# Mutating a minibinder against curlin

The target is curlin from Roseobacteraceae: MKFFLSTIAITALTAGTALAGNVSIVDQLGLGNAQGTFQGGDGNLSLTGQVGIANGSLTIQDGFGNTSGTAQIGVGNMSVTDQWGTGNVAGTLQVGTNGHYSETNQAGHGNVSLTVQSDAYTPAHP

The starting binder: DIEFEWPKDATREEKSKVYKLAFAALMKKIAKELGVEVKTPYEPEVKGNFVEIEVDGKKFRARLN

The two are predicted to dock like this:
Amino acid sequence: MKFFLSTIAITALTAGTALAGNVSIVDQLGLGNAQGTFQGGDGNLSLTGQVGIANGSLTIQDGFGNTSGTAQIGVGNMSVTDQWGTGNVAGTLQVGTNGHYSETNQAGHGNVSLTVQSDAYTPAHP
Amino acid sequence: DIEFEWPKDATREEKSKVYKLAFAALMKKIAKELGVEVKTPYEPEVKGNFVEIEVDGKKFRARLN
């Protein structure tokens, strides 16, 4: 059975240029999900949730007070968030099994981004 | 898991590109092992368990797993 493949537990990369006052919270459920977080500076916040198979999330924050939230639900979704500056905010939601790719690059002060990707943008039918 | 090797003078932009390329290599490896597809614009050069990355004449290496 396919379920006899060992769970490839890809633990979050927590190492990097760690500086006081940065927070990374990662929640992973499933098989082969991978996450990397690299925080330089102070006051940066990263929240990552992955549910499914082979979802990948990379967050790079360099500066002060940058916030990133990423949620991936499904199969083969990949997200990159790269924030450089102060007070930048990025949210990313990927849902589906078609393997979405998102890359958010913010440089400066107070930039805000929201990305939502799905297999088909079709509202749920009653 | 990724382990990075870089020179002391690596700039922020160089580190960012290295992180992106190394992470793409990791995801492609996982995708191959699980029989799924992952889309990424990055095409890292993988040799065994290492990804070799060149940025502006500087060479970086990341170990996968």

Every structure and binding outcome here comes from computation rather than measurement.

## I2V, M27V, I30L and E37D

Binder strand residue I2 touches target L13. Helix residue M27 covers target A54, N55, G56 and M78, I30 meets I10 and G32, and loop residue E37 grazes G76. Do these mutations tighten or loosen the modelled complex?

Prediction: They loosen it.

V2 shifts to I10, V27 keeps only G56 and M78, L30 merely brushes I8 and A34, and D37 has no stable partner. Thinner hydrophobic contact may be responsible, but no mutation can be singled out.

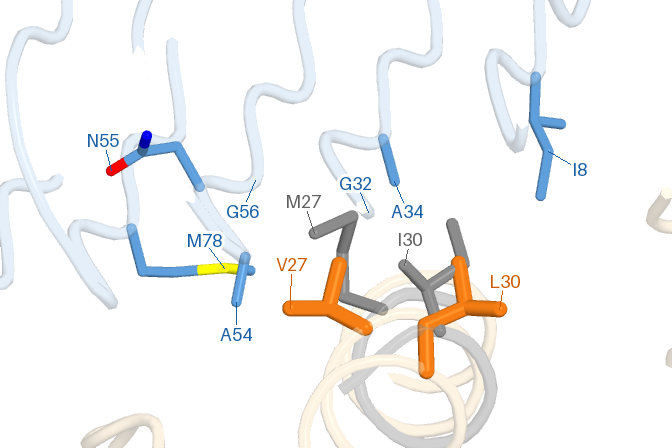
M27V and I30L near target A34, G56 and M78, with old side chains gray, new ones orange and target residues blue. Only one of the repeated predictions is pictured each time, with dashes for its possible hydrogen bonds; a bond that most other predictions lack is treated as absent in the text.

## D1P, R12A, L34D and E37F

Binder helix residue R12 forms salt bridges with target D62 and D82, rests against W84 and hydrogen-bonds to Q83's backbone. Binder L34 touches L31, while D1 and E37 make glancing contacts. Should this mutant keep, gain or lose binding?

Prediction: It likely loses binding.

A12 only grazes D62, D34 sits loosely by a greasy patch, and P1 and F37 add nothing. Losing arginine's network and replacing leucine with a charge could both hurt.

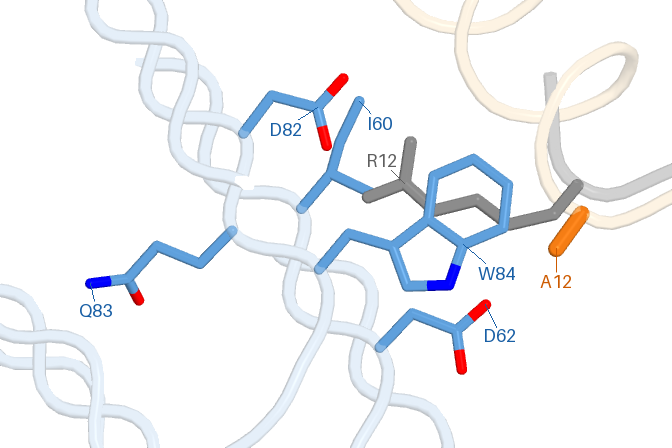
R12A beside target D62, D82 and W84.

## I2Y and S16M

Binder I2 touches target L13, and helix residue S16 hydrogen-bonds to target D82. What happens to affinity with tyrosine and methionine here?

Prediction: Affinity falls.

Y2 makes no lasting contact. M16 lies against I60 and D82 without the hydrogen bond, and binder K20 loses its D82 salt bridge. Methionine may crowd this polar cluster.

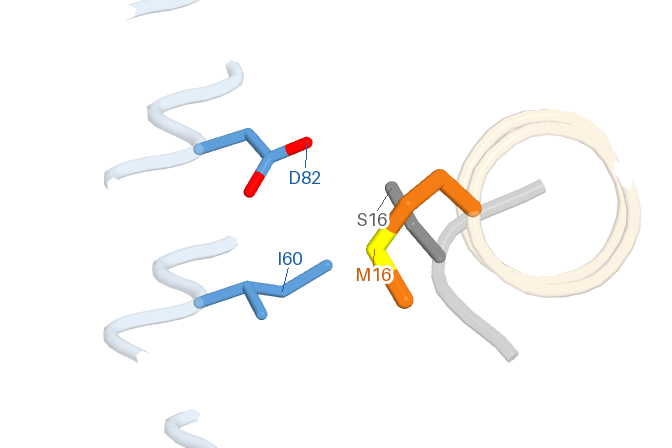
S16M beside target I60 and D82.

## I30L and T40D

Binder I30 meets target I10 and G32, while loop residue T40 rests on M78 and Y101. How is binding affected?

Prediction: Very negatively.

The model cannot place this mutant reliably. I30L still docked in the first mutant, so suspicion leans toward T40D, which would put a charge against hydrophobic side chains.

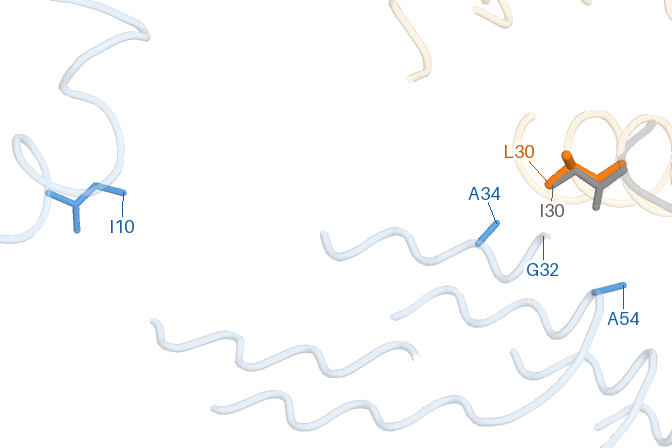
I30L near target I10, G32 and A34.

## F4L and R12H

Binder strand residue F4 touches target F38, and R12 engages D62, D82, Q83 and W84. Does this pair tighten or loosen the modelled complex?

Prediction: Neither; it is essentially unchanged.

L4 lets go of F38, but H12 hydrogen-bonds to both aspartates and still meets W84. Hydrogen bonds can apparently stand in for the salt bridges. The starting design remains the incumbent, the best so far.

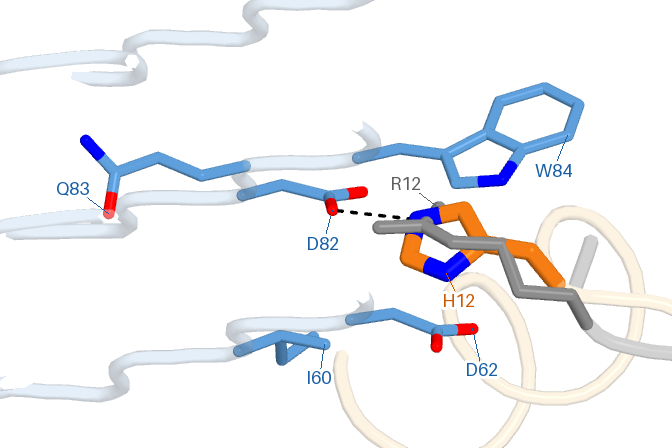
R12H beside target D62, D82 and W84.

## Y19R and M27V

On the binder's helix, Y19 lies against target F38 and I60, and M27 spans A54 through G56 plus M78. Is this mutant expected to keep, gain or lose binding?

Prediction: It likely gains binding, and both mutations enter the incumbent.

R19 keeps tyrosine's partners, plausibly through its hydrocarbon stem. V27 touches only G56, while binder V36 picks up A54. These contacts do not explain the gain, and neither mutation is isolated.

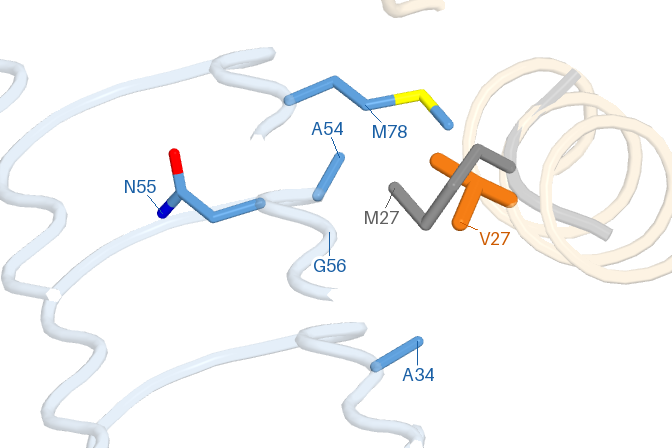
M27V near target A54, G56 and M78.

## E37P

Binder loop residue E37 skims target G76. What does proline do to affinity?

Prediction: Affinity holds steady.

P37 also skims G76, although binder V27 loses G56 and V38 loses M78. The loop seems to tolerate proline's rigidity, but the incumbent stays.

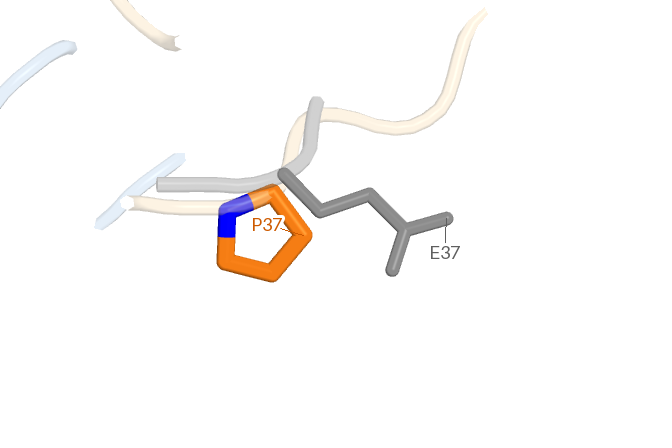
E37P, with no target residue close enough to draw.

## I30M

In the incumbent, helix residue I30 sits against target G32. How does methionine affect binding?

Prediction: It suffers badly.

No trustworthy bound structure emerges. Isoleucine's compact, branched shape may fit over glycine better than a long, flexible chain. Both earlier I30L mutants also fared worse, though with other mutations present.

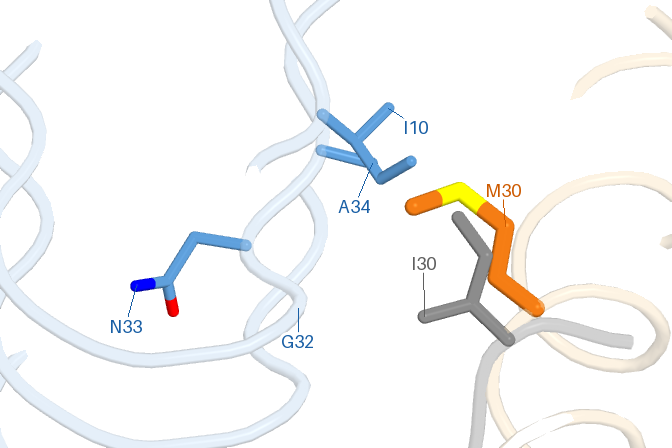
I30M overlaid on the incumbent's pose, near target I10, G32 and A34.

## L34F, E37P, E43D and V55I

Binder L34 touches target L31 and E37 skims G76. Loop residue E43 and strand residue V55 have no regular target partner. Does the modelled complex tighten or loosen?

Prediction: It tightens, and all four mutations carry forward.

F34 spreads across L31, G32 and I53, while P37 still skims G76 and D43 and I55 stay clear. Since E37P alone was neutral, the ring's broader hydrophobic coverage is a likely, though unisolated, cause.

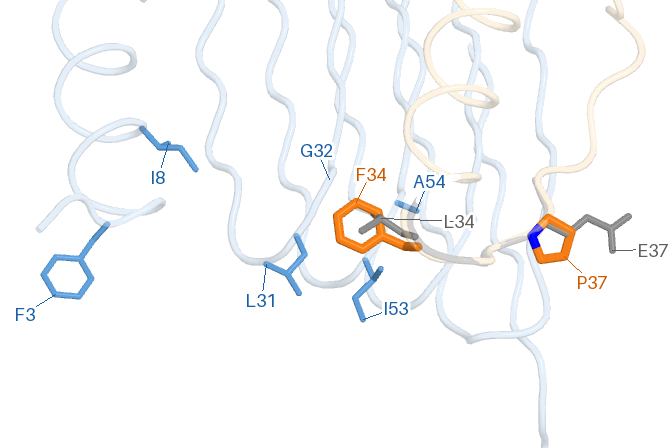
L34F and E37P, with target L31, G32 and I53.

## F23Y and Y42H

Binder helix residue F23 nestles among target A34, Q35, G56, S57, L58 and M78. Loop residue Y42 hydrogen-bonds to E103. Should this mutant keep, gain or lose binding?

Prediction: It likely loses binding.

Y23 shifts toward G36 and F38, keeping L58, and H42 loses E103. The added hydroxyl may not fit phenylalanine's niche, and histidine may be too short to reach the glutamate.

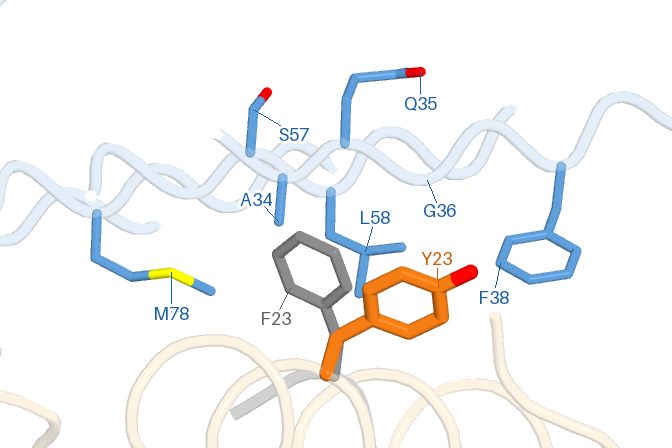
F23Y among target A34, G36, F38, L58 and M78.

## R12S, K20R, F23L and K39R

Binder R12 pairs with target D62 and D82, and helix residue K20 with D82 and E103, also hydrogen-bonding to N105. F23 fills its niche by L58, and loop residue K39 bonds to N98's backbone. What happens to affinity?

Prediction: Affinity falls sharply.

The model finds no convincing binding arrangement. Shortening R12 and removing the F23 ring could weaken two anchors at once, but their shares cannot be separated from the lysine swaps.

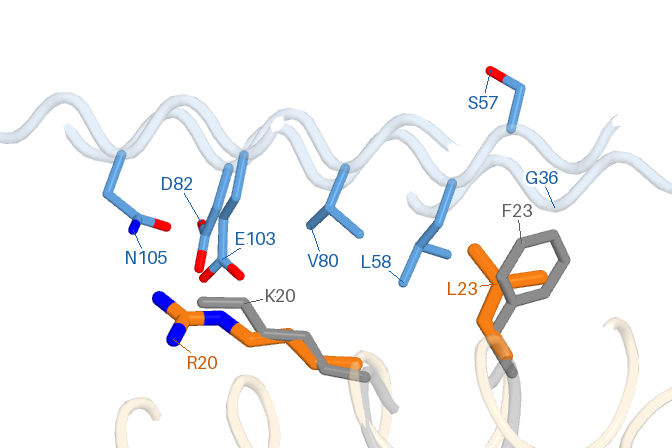
F23L and K20R overlaid on the incumbent's pose, near target L58, D82 and E103.

## F4H and V38F

Binder F4 touches target F38, and binder loop residue V38 touches M78. How is binding affected?

Prediction: Very negatively.

H4 loses its partner. The new phenylalanine keeps M78, but binder V36 loses A54 and T40 loses M78. Because the F4L mutant tolerated losing that same strand contact, a bulky ring unsettling the loop is the likelier cause.

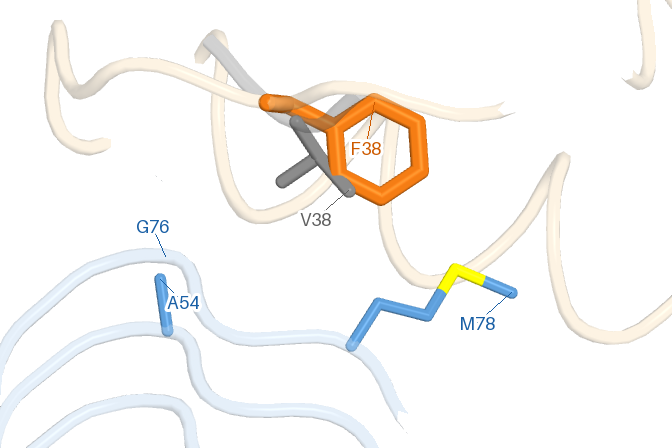
V38F near target A54, G76 and M78.

## L26Y

Binder helix residue L26 has no consistent target contact. Does tyrosine tighten or loosen the modelled complex?

Prediction: It tightens the complex, and Y26 joins the incumbent.

Y26 reaches target A34, and binder V27 regains M78. The longer aromatic side chain probably covers surface that leucine could not reach.

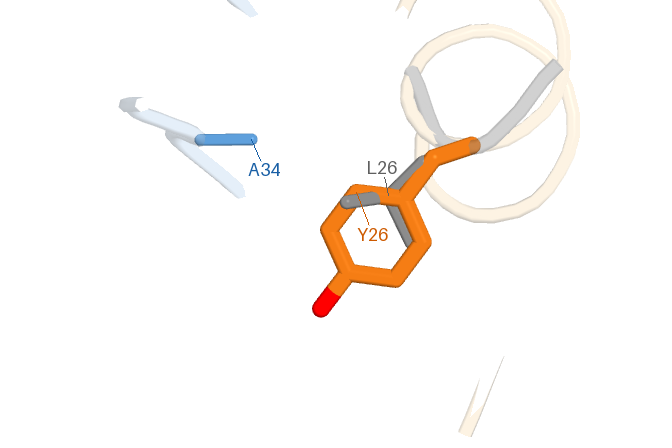
L26Y beside target A34.

## S16Y and F34S

Binder S16 hydrogen-bonds to target D82, and F34 covers L31, G32 and I53. Is this mutant expected to keep, gain or lose binding?

Prediction: It likely loses a great deal.

Its placement on curlin becomes uncertain. Tyrosine may crowd the aspartate, while serine would leave the hydrophobic patch uncovered.

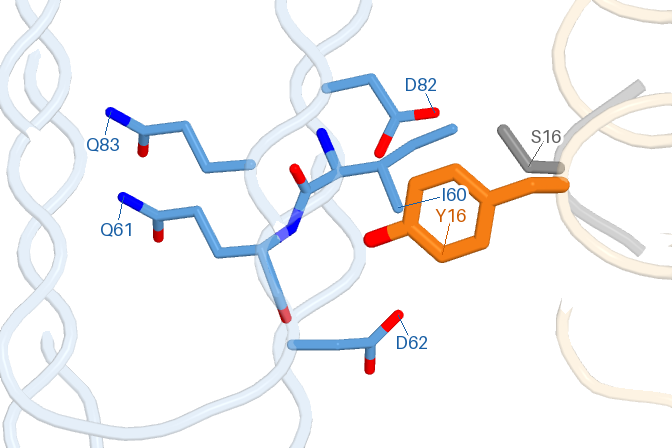
S16Y overlaid on the incumbent's pose, near target I60, D62 and D82.

## S16H

Binder S16 sits between R12 and K20 on the helix, and all three engage target D82. What does histidine alone do to affinity?

Prediction: Affinity drops steeply.

H16 meets I60 instead of bonding to D82, and R12 loses its D82 salt bridge and Q83 hydrogen bond. Together with the methionine and tyrosine mutants, this suggests that larger side chains disrupt the cluster.

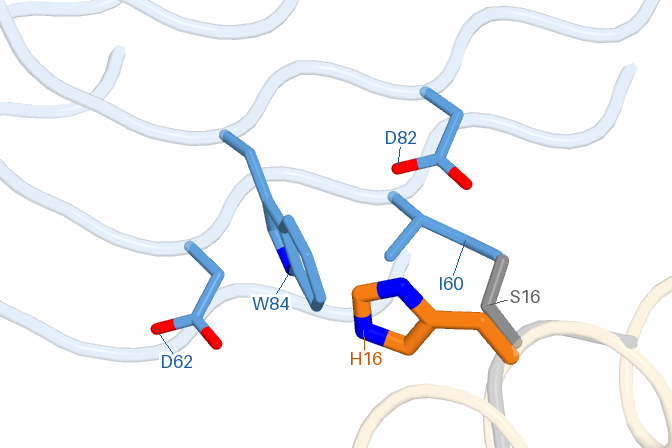
S16H beside target I60, D62 and D82.

## V36L

Binder loop residue V36 touches target A54 and V75. How does leucine affect binding?

Prediction: Negatively.

L36 keeps V75 but loses A54, and binder V27 loses M78. Valine's shorter shape seems to seat the loop and helix more snugly.

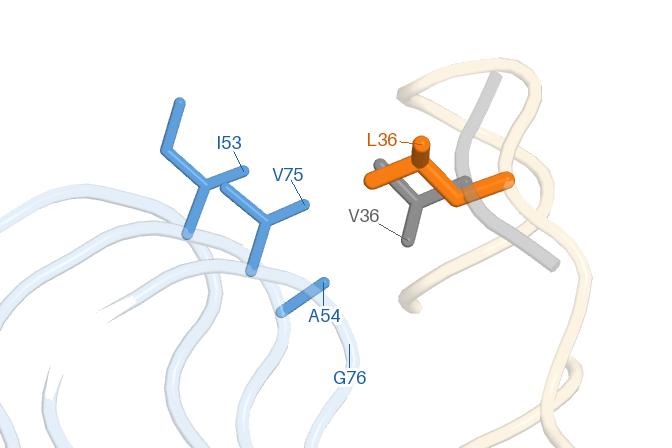
V36L near target A54 and V75.

## What curlin wants from a binder

The best design is the L26Y mutant, which also carries Y19R, M27V, L34F, E37P, E43D and V55I and is predicted to bind far better than the start: DIEFEWPKDATREEKSKVRKLAFAAYVKKIAKEFGVPVKTPYDPEVKGNFVEIEIDGKKFRARLN

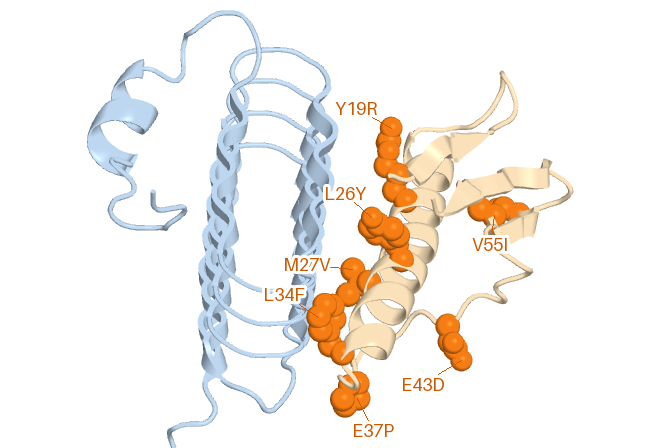
The final complex, with curlin pale blue, the binder pale orange and mutated side chains as orange spheres.

The predictions favor a helix that meets curlin's acidic D62, D82 and E103 with hydrogen-bond donors: arginine or perhaps histidine at binder position 12, a small serine at 16 and lysine at 20.

Further along, they favor hydrophobic coverage, with binder R19 across target F38 and I60, F23 by L58 and M78, Y26 over A34, V27 and I30 over glycines, and F34 across L31 and I53. In the binder's loop, they favor compact V36, V38 and T40, with Y42 reaching target E103.

The modelled results argue against bulk at binder position 16, methionine at 30 and leucine at 36. More tentatively, since other mutations were present, they discourage replacing F23, putting a ring at 38, shrinking 12, or placing aspartate at 34 or 40.